A nanobody against a YcfA-like protein

The starting design was a 118-residue nanobody (VHH), modelled with its three CDR loops and part of its framework against a YcfA-like protein from Planctomycetia. All structures and outcomes here come from structure prediction, not measurement, and real binding may differ.

Target sequence: MRDLRKILSRFDCWEDPSRGKGSHTVFFREIDGSVFSYPVPTSSHDVCSVYVTGIRKRFNLAPRDGVTDQQFYDD

Starting nanobody: QVQLVESGGGLVQAGGSLRLSCAASGSISSLQVMGWYRQAPGKERELVAAIVLRRGSAYYADSVKGRFTISRDNAKNTVYLQMNSLKPEDTAVYYCAAWDKRLLEFYWGQGTQVTVSS

Folding the sequences together gives this model.
Amino acid sequence: MRDLRKILSRFDCWEDPSRGKGSHTVFFREIDGSVFSYPVPTSSHDVCSVYVTGIRKRFNLAPRDGVTDQQFYDD
Amino acid sequence: QVQLVESGGGLVQAGGSLRLSCAASGSISSLQVMGWYRQAPGKERELVAAIVLRRGSAYYADSVKGRFTISRDNAKNTVYLQMNSLKPEDTAVYYCAAWDKRLLEFYWGQGTQVTVSS
């Protein structure tokens, strides 16, 4: 989860600060004048790849959107 | 480092209107988003509306769409929440929040009570 937050902060994303101890948090991104949201489980270890793929698609950060894995992960 | 000061809360009859204000001061150059959350007694704090400060793009919870409007005045570092067609279910403490993209942290105001009587 901490790595995903750091990655998304580079793409002008933010997180719902009211998440508390709930099972999910919510990320947001503004795209072309609209604000989009995506929920992610709050588990403390690795975020399952299905959620990373889903958030990349939802936020226009997928390879098809011109954001390579190297650009996304900043490896 | 960032202070958020809310104003405009109060008591209003159902169907009425209120306008909340939130002024930001301090080290505000890296604030990206400001918005409003609310918390009714015994409930979790929930997002009501948010605005991206640079572009003015807004987000609304489904429960307030069409009734509430968030806006900004960048010259005053202030955001507003215009609340129309108020319902008793809108009764809550309303909190201003700001997202700092450099620190990756939210700042919170102290809250302002909004009470909608039937």

Residues are numbered sequentially along each chain, not by an antibody scheme. The nanobody's Val33, Val52 and Trp99 gathered around target Trp14, in a loop, while its Tyr37, Phe106 and Trp108 met target Pro17. CDR2 lay against the target's strands, where Arg55 formed a salt bridge with target Glu30, and CDR3 reached a helix. Each round made replacements in the nanobody and was compared with the incumbent, the best design up to then.

Round 1 tried Val33→His + Val52→Glu. The CDR1 and CDR2 valines both rested on target Trp14, and Val52 also on target Glu30. Predicted binding was reduced. The variant could not be placed with confidence, perhaps because polar groups suit the indole ring poorly and Glu52 would face another acid.

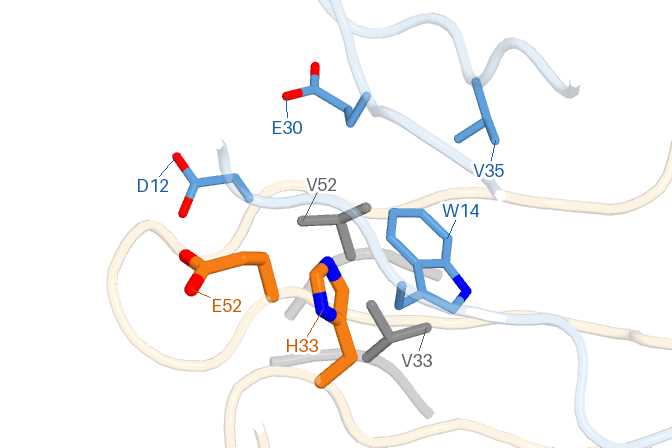
Val33→His + Val52→Glu near target Trp14 and Glu30, with old side chains gray, new ones orange and target residues blue. Throughout, dashed lines are the polar contacts of just the one model drawn; the text goes by what most predictions agree on, which may be fewer bonds.

Round 2 made Arg54→Lys + Leu104→Tyr. Arg54 in CDR2 only grazed target Asp12, and Leu104 in CDR3 lay on target Ser9. Predicted binding was essentially unchanged, and the starting design stayed. With no reliable pose for the variant, the tie says little about either position.

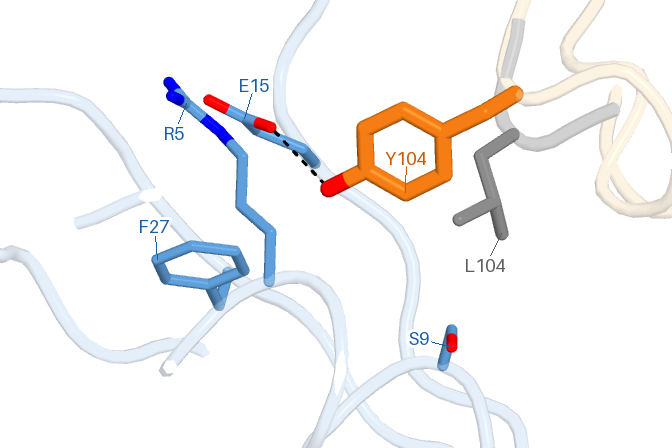
Leu104→Tyr with target Arg5, Ser9, Glu15 and Phe27.

Round 3 combined Gln32→Tyr + Tyr59→Asp + Phe106→Ser. Gln32 in CDR1 had hydrogen-bonded to the backbone of target Asp12, Tyr59 in CDR2 had covered target Phe28 and Val35, and Phe106 in CDR3 had met target Pro17. Predicted affinity increased, and the variant became the incumbent. Tyr32 hydrogen-bonded to target Asp12 and also reached target Trp14, while Asp59 kept only target Val35 and Ser106 stayed on target Pro17. A ring beside the indole may have helped, though the replacements were not separated.

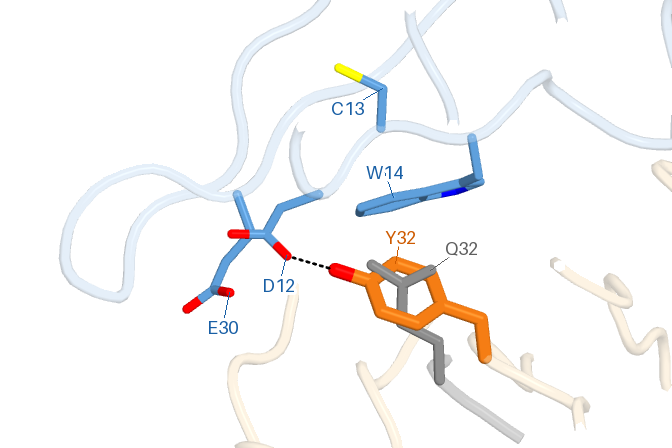
Gln32→Tyr with target Asp12, Cys13, Trp14 and Glu30.

In round 4, Ser57→Phe + Ala58→Pro altered CDR2. Ser57 had hydrogen-bonded to target Glu30 and touched target Gly33, whereas Ala58 just brushed target Val35. The variant came out behind in the prediction. Phe57 kept both neighbours but had no hydroxyl for the bond, and Pro58 made no lasting contact. The lost bond or a proline-constrained backbone could be responsible.

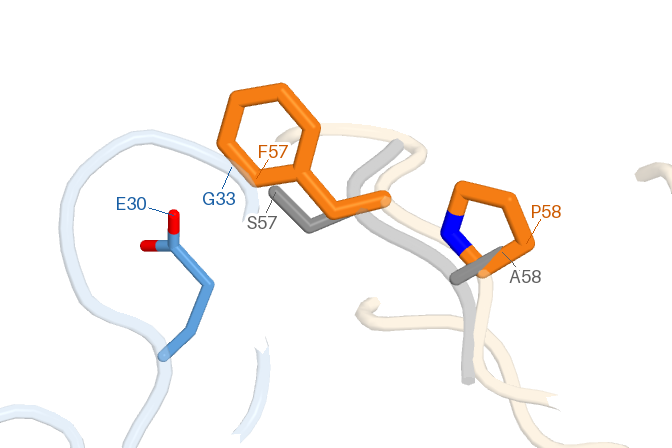
Ser57→Phe + Ala58→Pro with target Glu30 and Gly33.

Round 5 tested Val33→Thr + Leu104→Gly. Val33 sat on target Trp14, and Leu104 now lay along Arg5 and Lys6 of the target helix. Predicted affinity decreased sharply. No dependable pose emerged, but both replacements remove nonpolar surface, which may have loosened the packing.

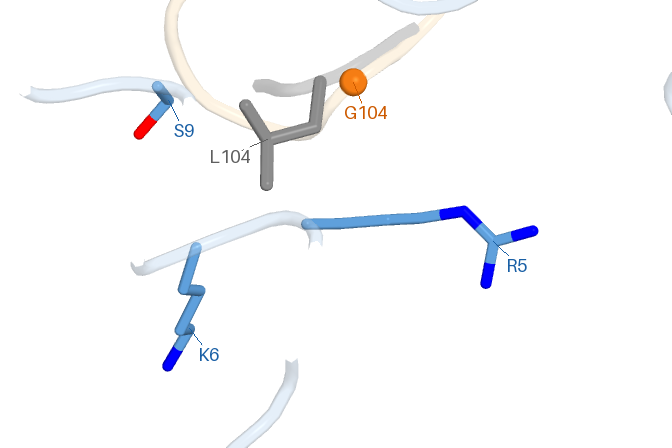
Leu104→Gly with target Arg5, Lys6 and Ser9, the variant laid onto the incumbent's pose.

Round 6 paired Asp59→Ile + Ser106→Phe, at positions touching target Val35 and Pro17 respectively. The result was expected to be a weaker binder. Ile59 reached target Phe28 as well as Val35, and Phe106 stayed on target Pro17. Ser57 gained a hydrogen bond to the backbone of target Gly33, but Tyr32 lost its bond to target Asp12. These mixed changes offer no clear explanation.

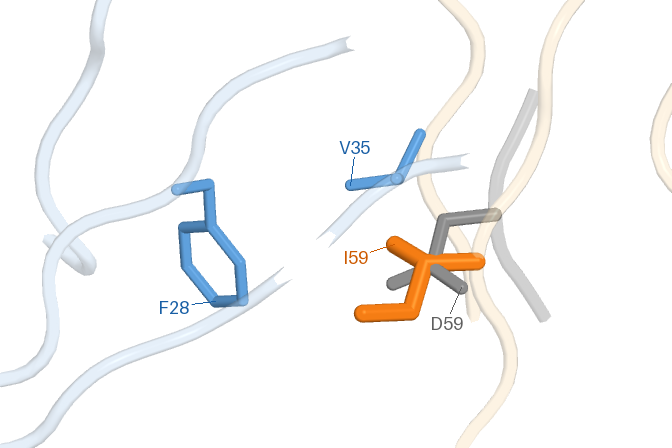
Asp59→Ile with target Phe28 and Val35.

Round 7 brought Val52→Glu + Leu104→Arg. The valine had contacted target Trp14 and Glu30, and the leucine target Arg5 and Lys6. The pair was predicted to be very harmful. The pose was uncertain, but each new side chain would meet its own charge on the target, making repulsion a plausible cause.

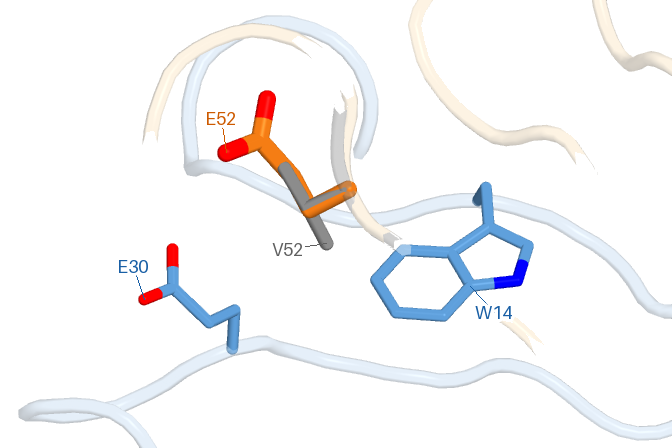
Val52→Glu with target Trp14 and Glu30, the variant laid onto the incumbent's pose.

Round 8 made Tyr32→Arg + Ala58→Phe + Leu104→Tyr. Tyr32 had engaged target Asp12 and Trp14, Ala58 had skimmed target Val35, and Leu104 had leaned on the target helix. Predicted binding was greatly reduced. Without a trustworthy pose, the loss could not be traced to one replacement.

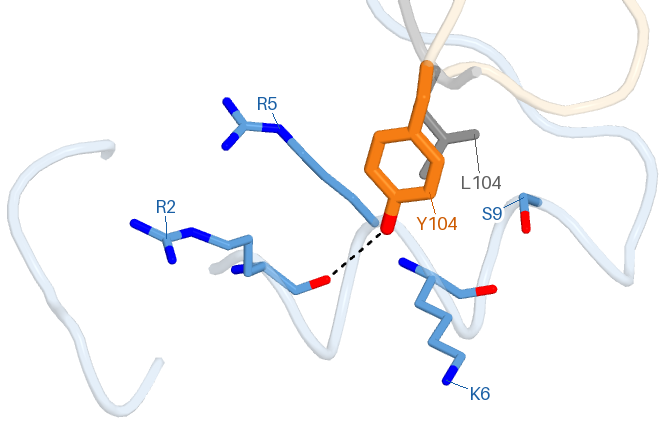
Leu104→Tyr with target Arg2, Arg5, Lys6 and Ser9.

Round 9 tried Tyr32→Arg + Ala58→Gln, again at the contact with target Asp12 and Trp14 and the fringe of target Val35. It finished far behind in the prediction, with no settled pose. Arg32 was common to this round and the previous one, suggesting that a positive charge near target Asp12 did not make up for losing the ring.

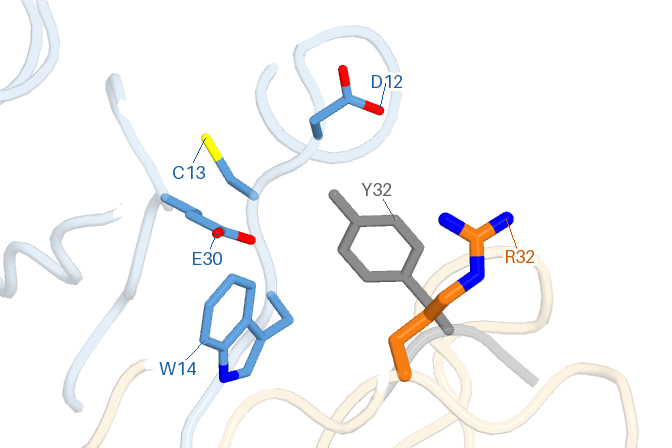
Tyr32→Arg with target Asp12, Cys13, Trp14 and Glu30.

In round 10, Glu105→Asp + Ser106→Tyr changed CDR3. Glu105 had no consistent target contact, and Ser106 touched target Pro17. Predicted binding was improved, and this design took over as incumbent. Tyr106 lay against target Glu15 and Pro17 and hydrogen-bonded to the Glu15 backbone, while Asp105 stayed clear of the target. Trp99 also gained contact with target Glu15, although Tyr32 and Tyr37 lost hydrogen bonds. Tyrosine's ring and hydroxyl are the likelier source of the gain, but were not tested alone.

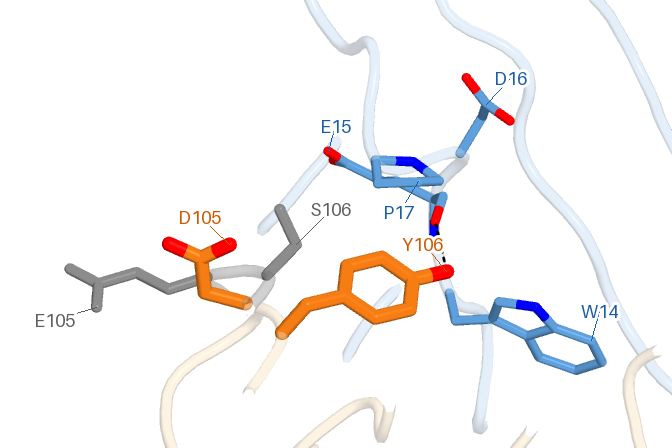
Glu105→Asp + Ser106→Tyr with target Trp14, Glu15, Asp16 and Pro17.

Round 11 combined Tyr32→His + Ser57→Thr. Tyr32 rested on target Asp12 and Trp14, and Ser57 hydrogen-bonded to target Glu30 and the Gly33 backbone. The variant came out ahead in the prediction and became the incumbent. His32 kept both contacts and bonded to the backbone of target Asp12. Thr57 gave up the bond to target Gly33, but kept that to target Glu30 and reached target Ser34. Either a compact polar ring or threonine's extra methyl could have improved the fit.

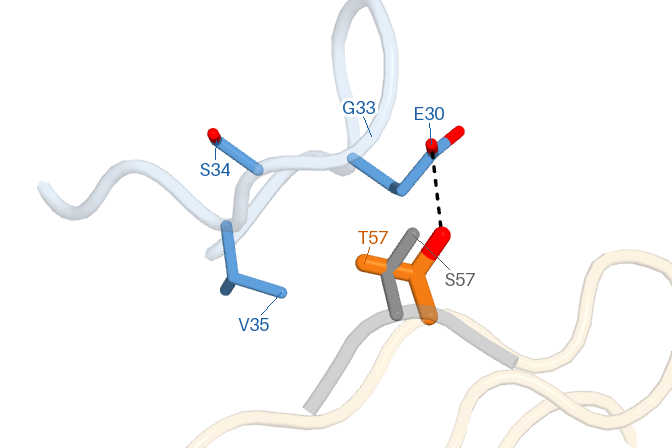
Ser57→Thr with target Glu30, Gly33, Ser34 and Val35.

Round 12 tested Thr57→Ile + Tyr106→Glu, whose old side chains bonded to target Glu30 and the Glu15 backbone respectively. Predicted affinity decreased steeply. The model found no convincing pose. Both hydroxyls were gone, and Glu106 would put an acid near target Glu15 and Asp16, which may explain the drop.

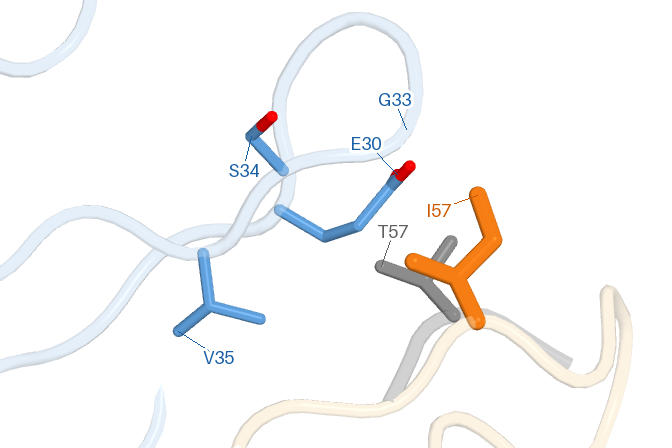
Thr57→Ile with target Glu30, Gly33, Ser34 and Val35, the variant laid onto the incumbent's pose.

Round 13 made Thr57→Ser + Tyr106→Ser, where threonine had touched target Glu30, Gly33 and Ser34 and tyrosine target Glu15 and Pro17. This was expected to be a much weaker binder, and its placement was unresolved. Hydroxyls alone seemed insufficient without the packing around them, although both serines had served in an earlier incumbent, so the context may matter.

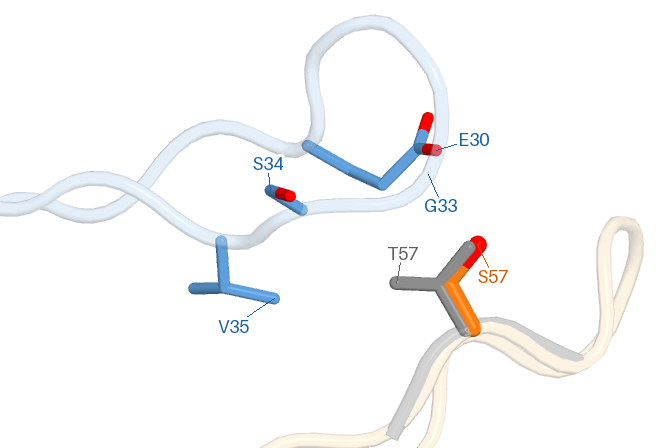
Thr57→Ser with target Glu30, Gly33, Ser34 and Val35, the variant laid onto the incumbent's pose.

Round 14 paired Arg55→His + Trp99→Lys. Arg55 held the salt bridge to target Glu30, and Trp99 in CDR3 lay against target Trp14 and Glu15. Predicted binding was strongly reduced. His55 made a hydrogen bond in place of the salt bridge, Lys99 hardly reached target Trp14, and His32 and Leu104 lost their hydrogen bonds. Weaker charge pairing and the missing aromatic surface probably unsettled the wider interface.

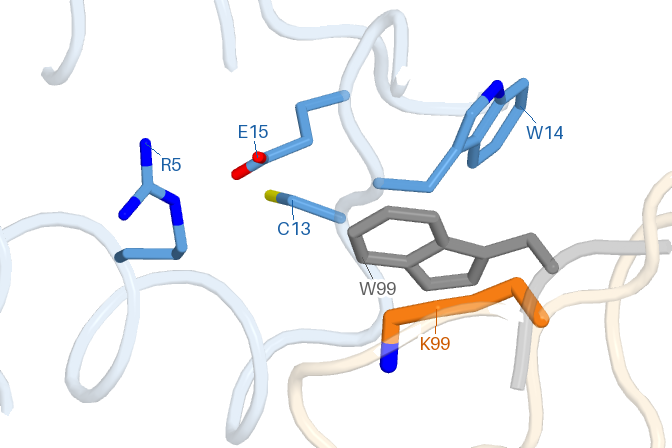
Trp99→Lys with target Arg5, Cys13, Trp14 and Glu15.

Round 15 brought His32→Tyr + Thr57→Asp + Leu104→Phe. His32 had bonded to the backbone of target Asp12 and Thr57 to target Glu30. Leu104 had touched target Arg5, Lys6 and Ser9, its own backbone bonding to Arg5. The set was predicted to be highly harmful. All these bonds disappeared, Phe104 traded target Lys6 for Leu8, and Asp57 sat close to target Glu30, where repulsion probably added to the cost.

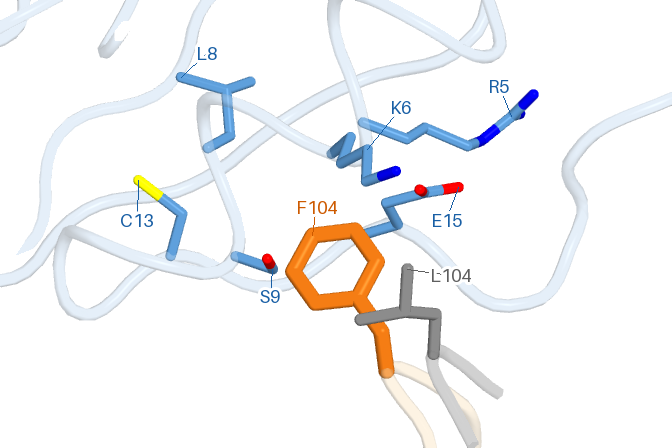
Leu104→Phe with target Arg5, Lys6, Leu8, Ser9, Cys13 and Glu15.

Round 16 tried Val33→Thr + Leu104→Phe, at the contacts with target Trp14 and the target helix. It fell well behind in the prediction. Thr33 still touched target Trp14, and Phe104 reached target Leu8 and Glu15, but the hydrogen bonds from positions 32 and 104 were lost. As in round 15, Tyr106 no longer packed against target Glu15, hinting that the bulkier phenylalanine crowded it.

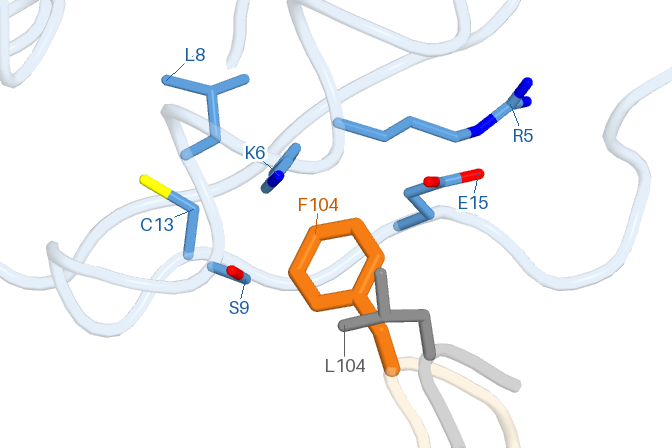
Leu104→Phe beside target Arg5, Lys6, Leu8, Ser9, Cys13 and Glu15.

In round 17, His32→Lys + Val33→Ala changed CDR1, where both residues touched target Trp14 and His32 also bonded to target Asp12. Predicted affinity decreased greatly. No pose was credible, though a flexible lysine and a small alanine would presumably cover the indole less well.

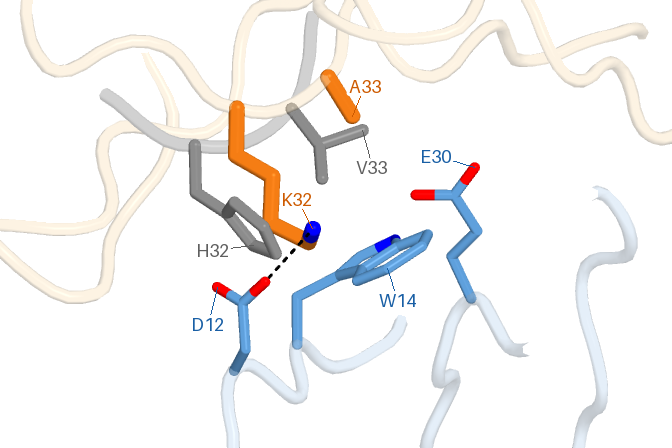
His32→Lys + Val33→Ala with target Asp12, Trp14 and Glu30.

Round 18 made His32→Met + Tyr106→Phe, whose old side chains bonded to the backbone of target Asp12 and Glu15 respectively. The variant was expected to be a far weaker binder. Met32 still touched target Asp12 and Trp14, but Phe106 kept only target Pro17. Both bonds were lost, as was that from Leu104, and a regained bond from Tyr37 to target Asp16 apparently did not compensate.

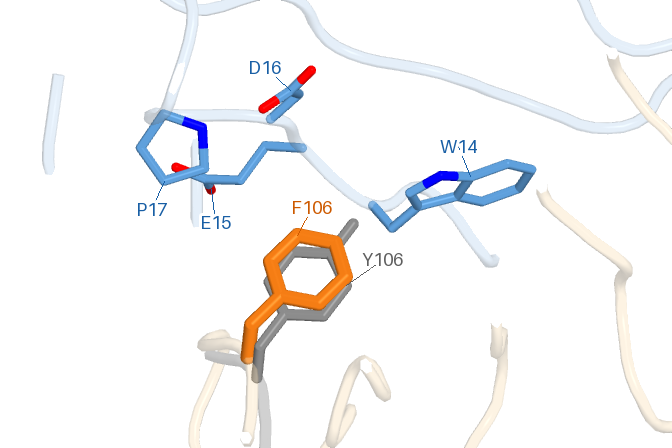
Tyr106→Phe with target Trp14, Glu15, Asp16 and Pro17.

The round 11 design was the best overall, with a confidently modelled interface and predicted binding far better than at the start. It carried Gln32→His + Ser57→Thr + Tyr59→Asp + Glu105→Asp + Phe106→Tyr.

Final nanobody: QVQLVESGGGLVQAGGSLRLSCAASGSISSLHVMGWYRQAPGKERELVAAIVLRRGTADYADSVKGRFTISRDNAKNTVYLQMNSLKPEDTAVYYCAAWDKRLLDYYWGQGTQVTVSS

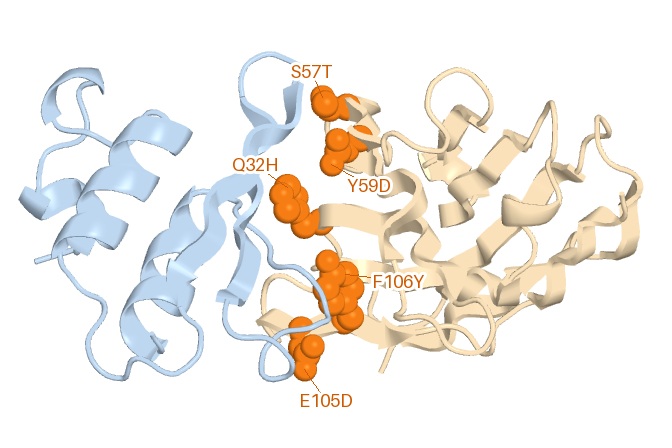
The final complex, with the target pale blue, the nanobody pale orange and side chains that differ from the start as orange spheres.

For this target, the predictions favor nonpolar packing around its Trp14, supplied by the nanobody's Val33, Val52 and Trp99. On either side they favor rings that can hydrogen-bond to the target backbone: His32 at target Asp12, and Tyr106 at target Glu15, where it also covers Pro17. Target Glu30 appears best served by a positive charge at nanobody position 55 and a small hydroxyl-bearing residue at 57, and the target helix by leucine at 104.

The predictions argue against acids at nanobody positions 52, 57 and 106, long basic side chains at 32, 99 and 104, and swapping the bonding rings for purely nonpolar groups. Because replacements always came in groups, each single-position preference remains an inference.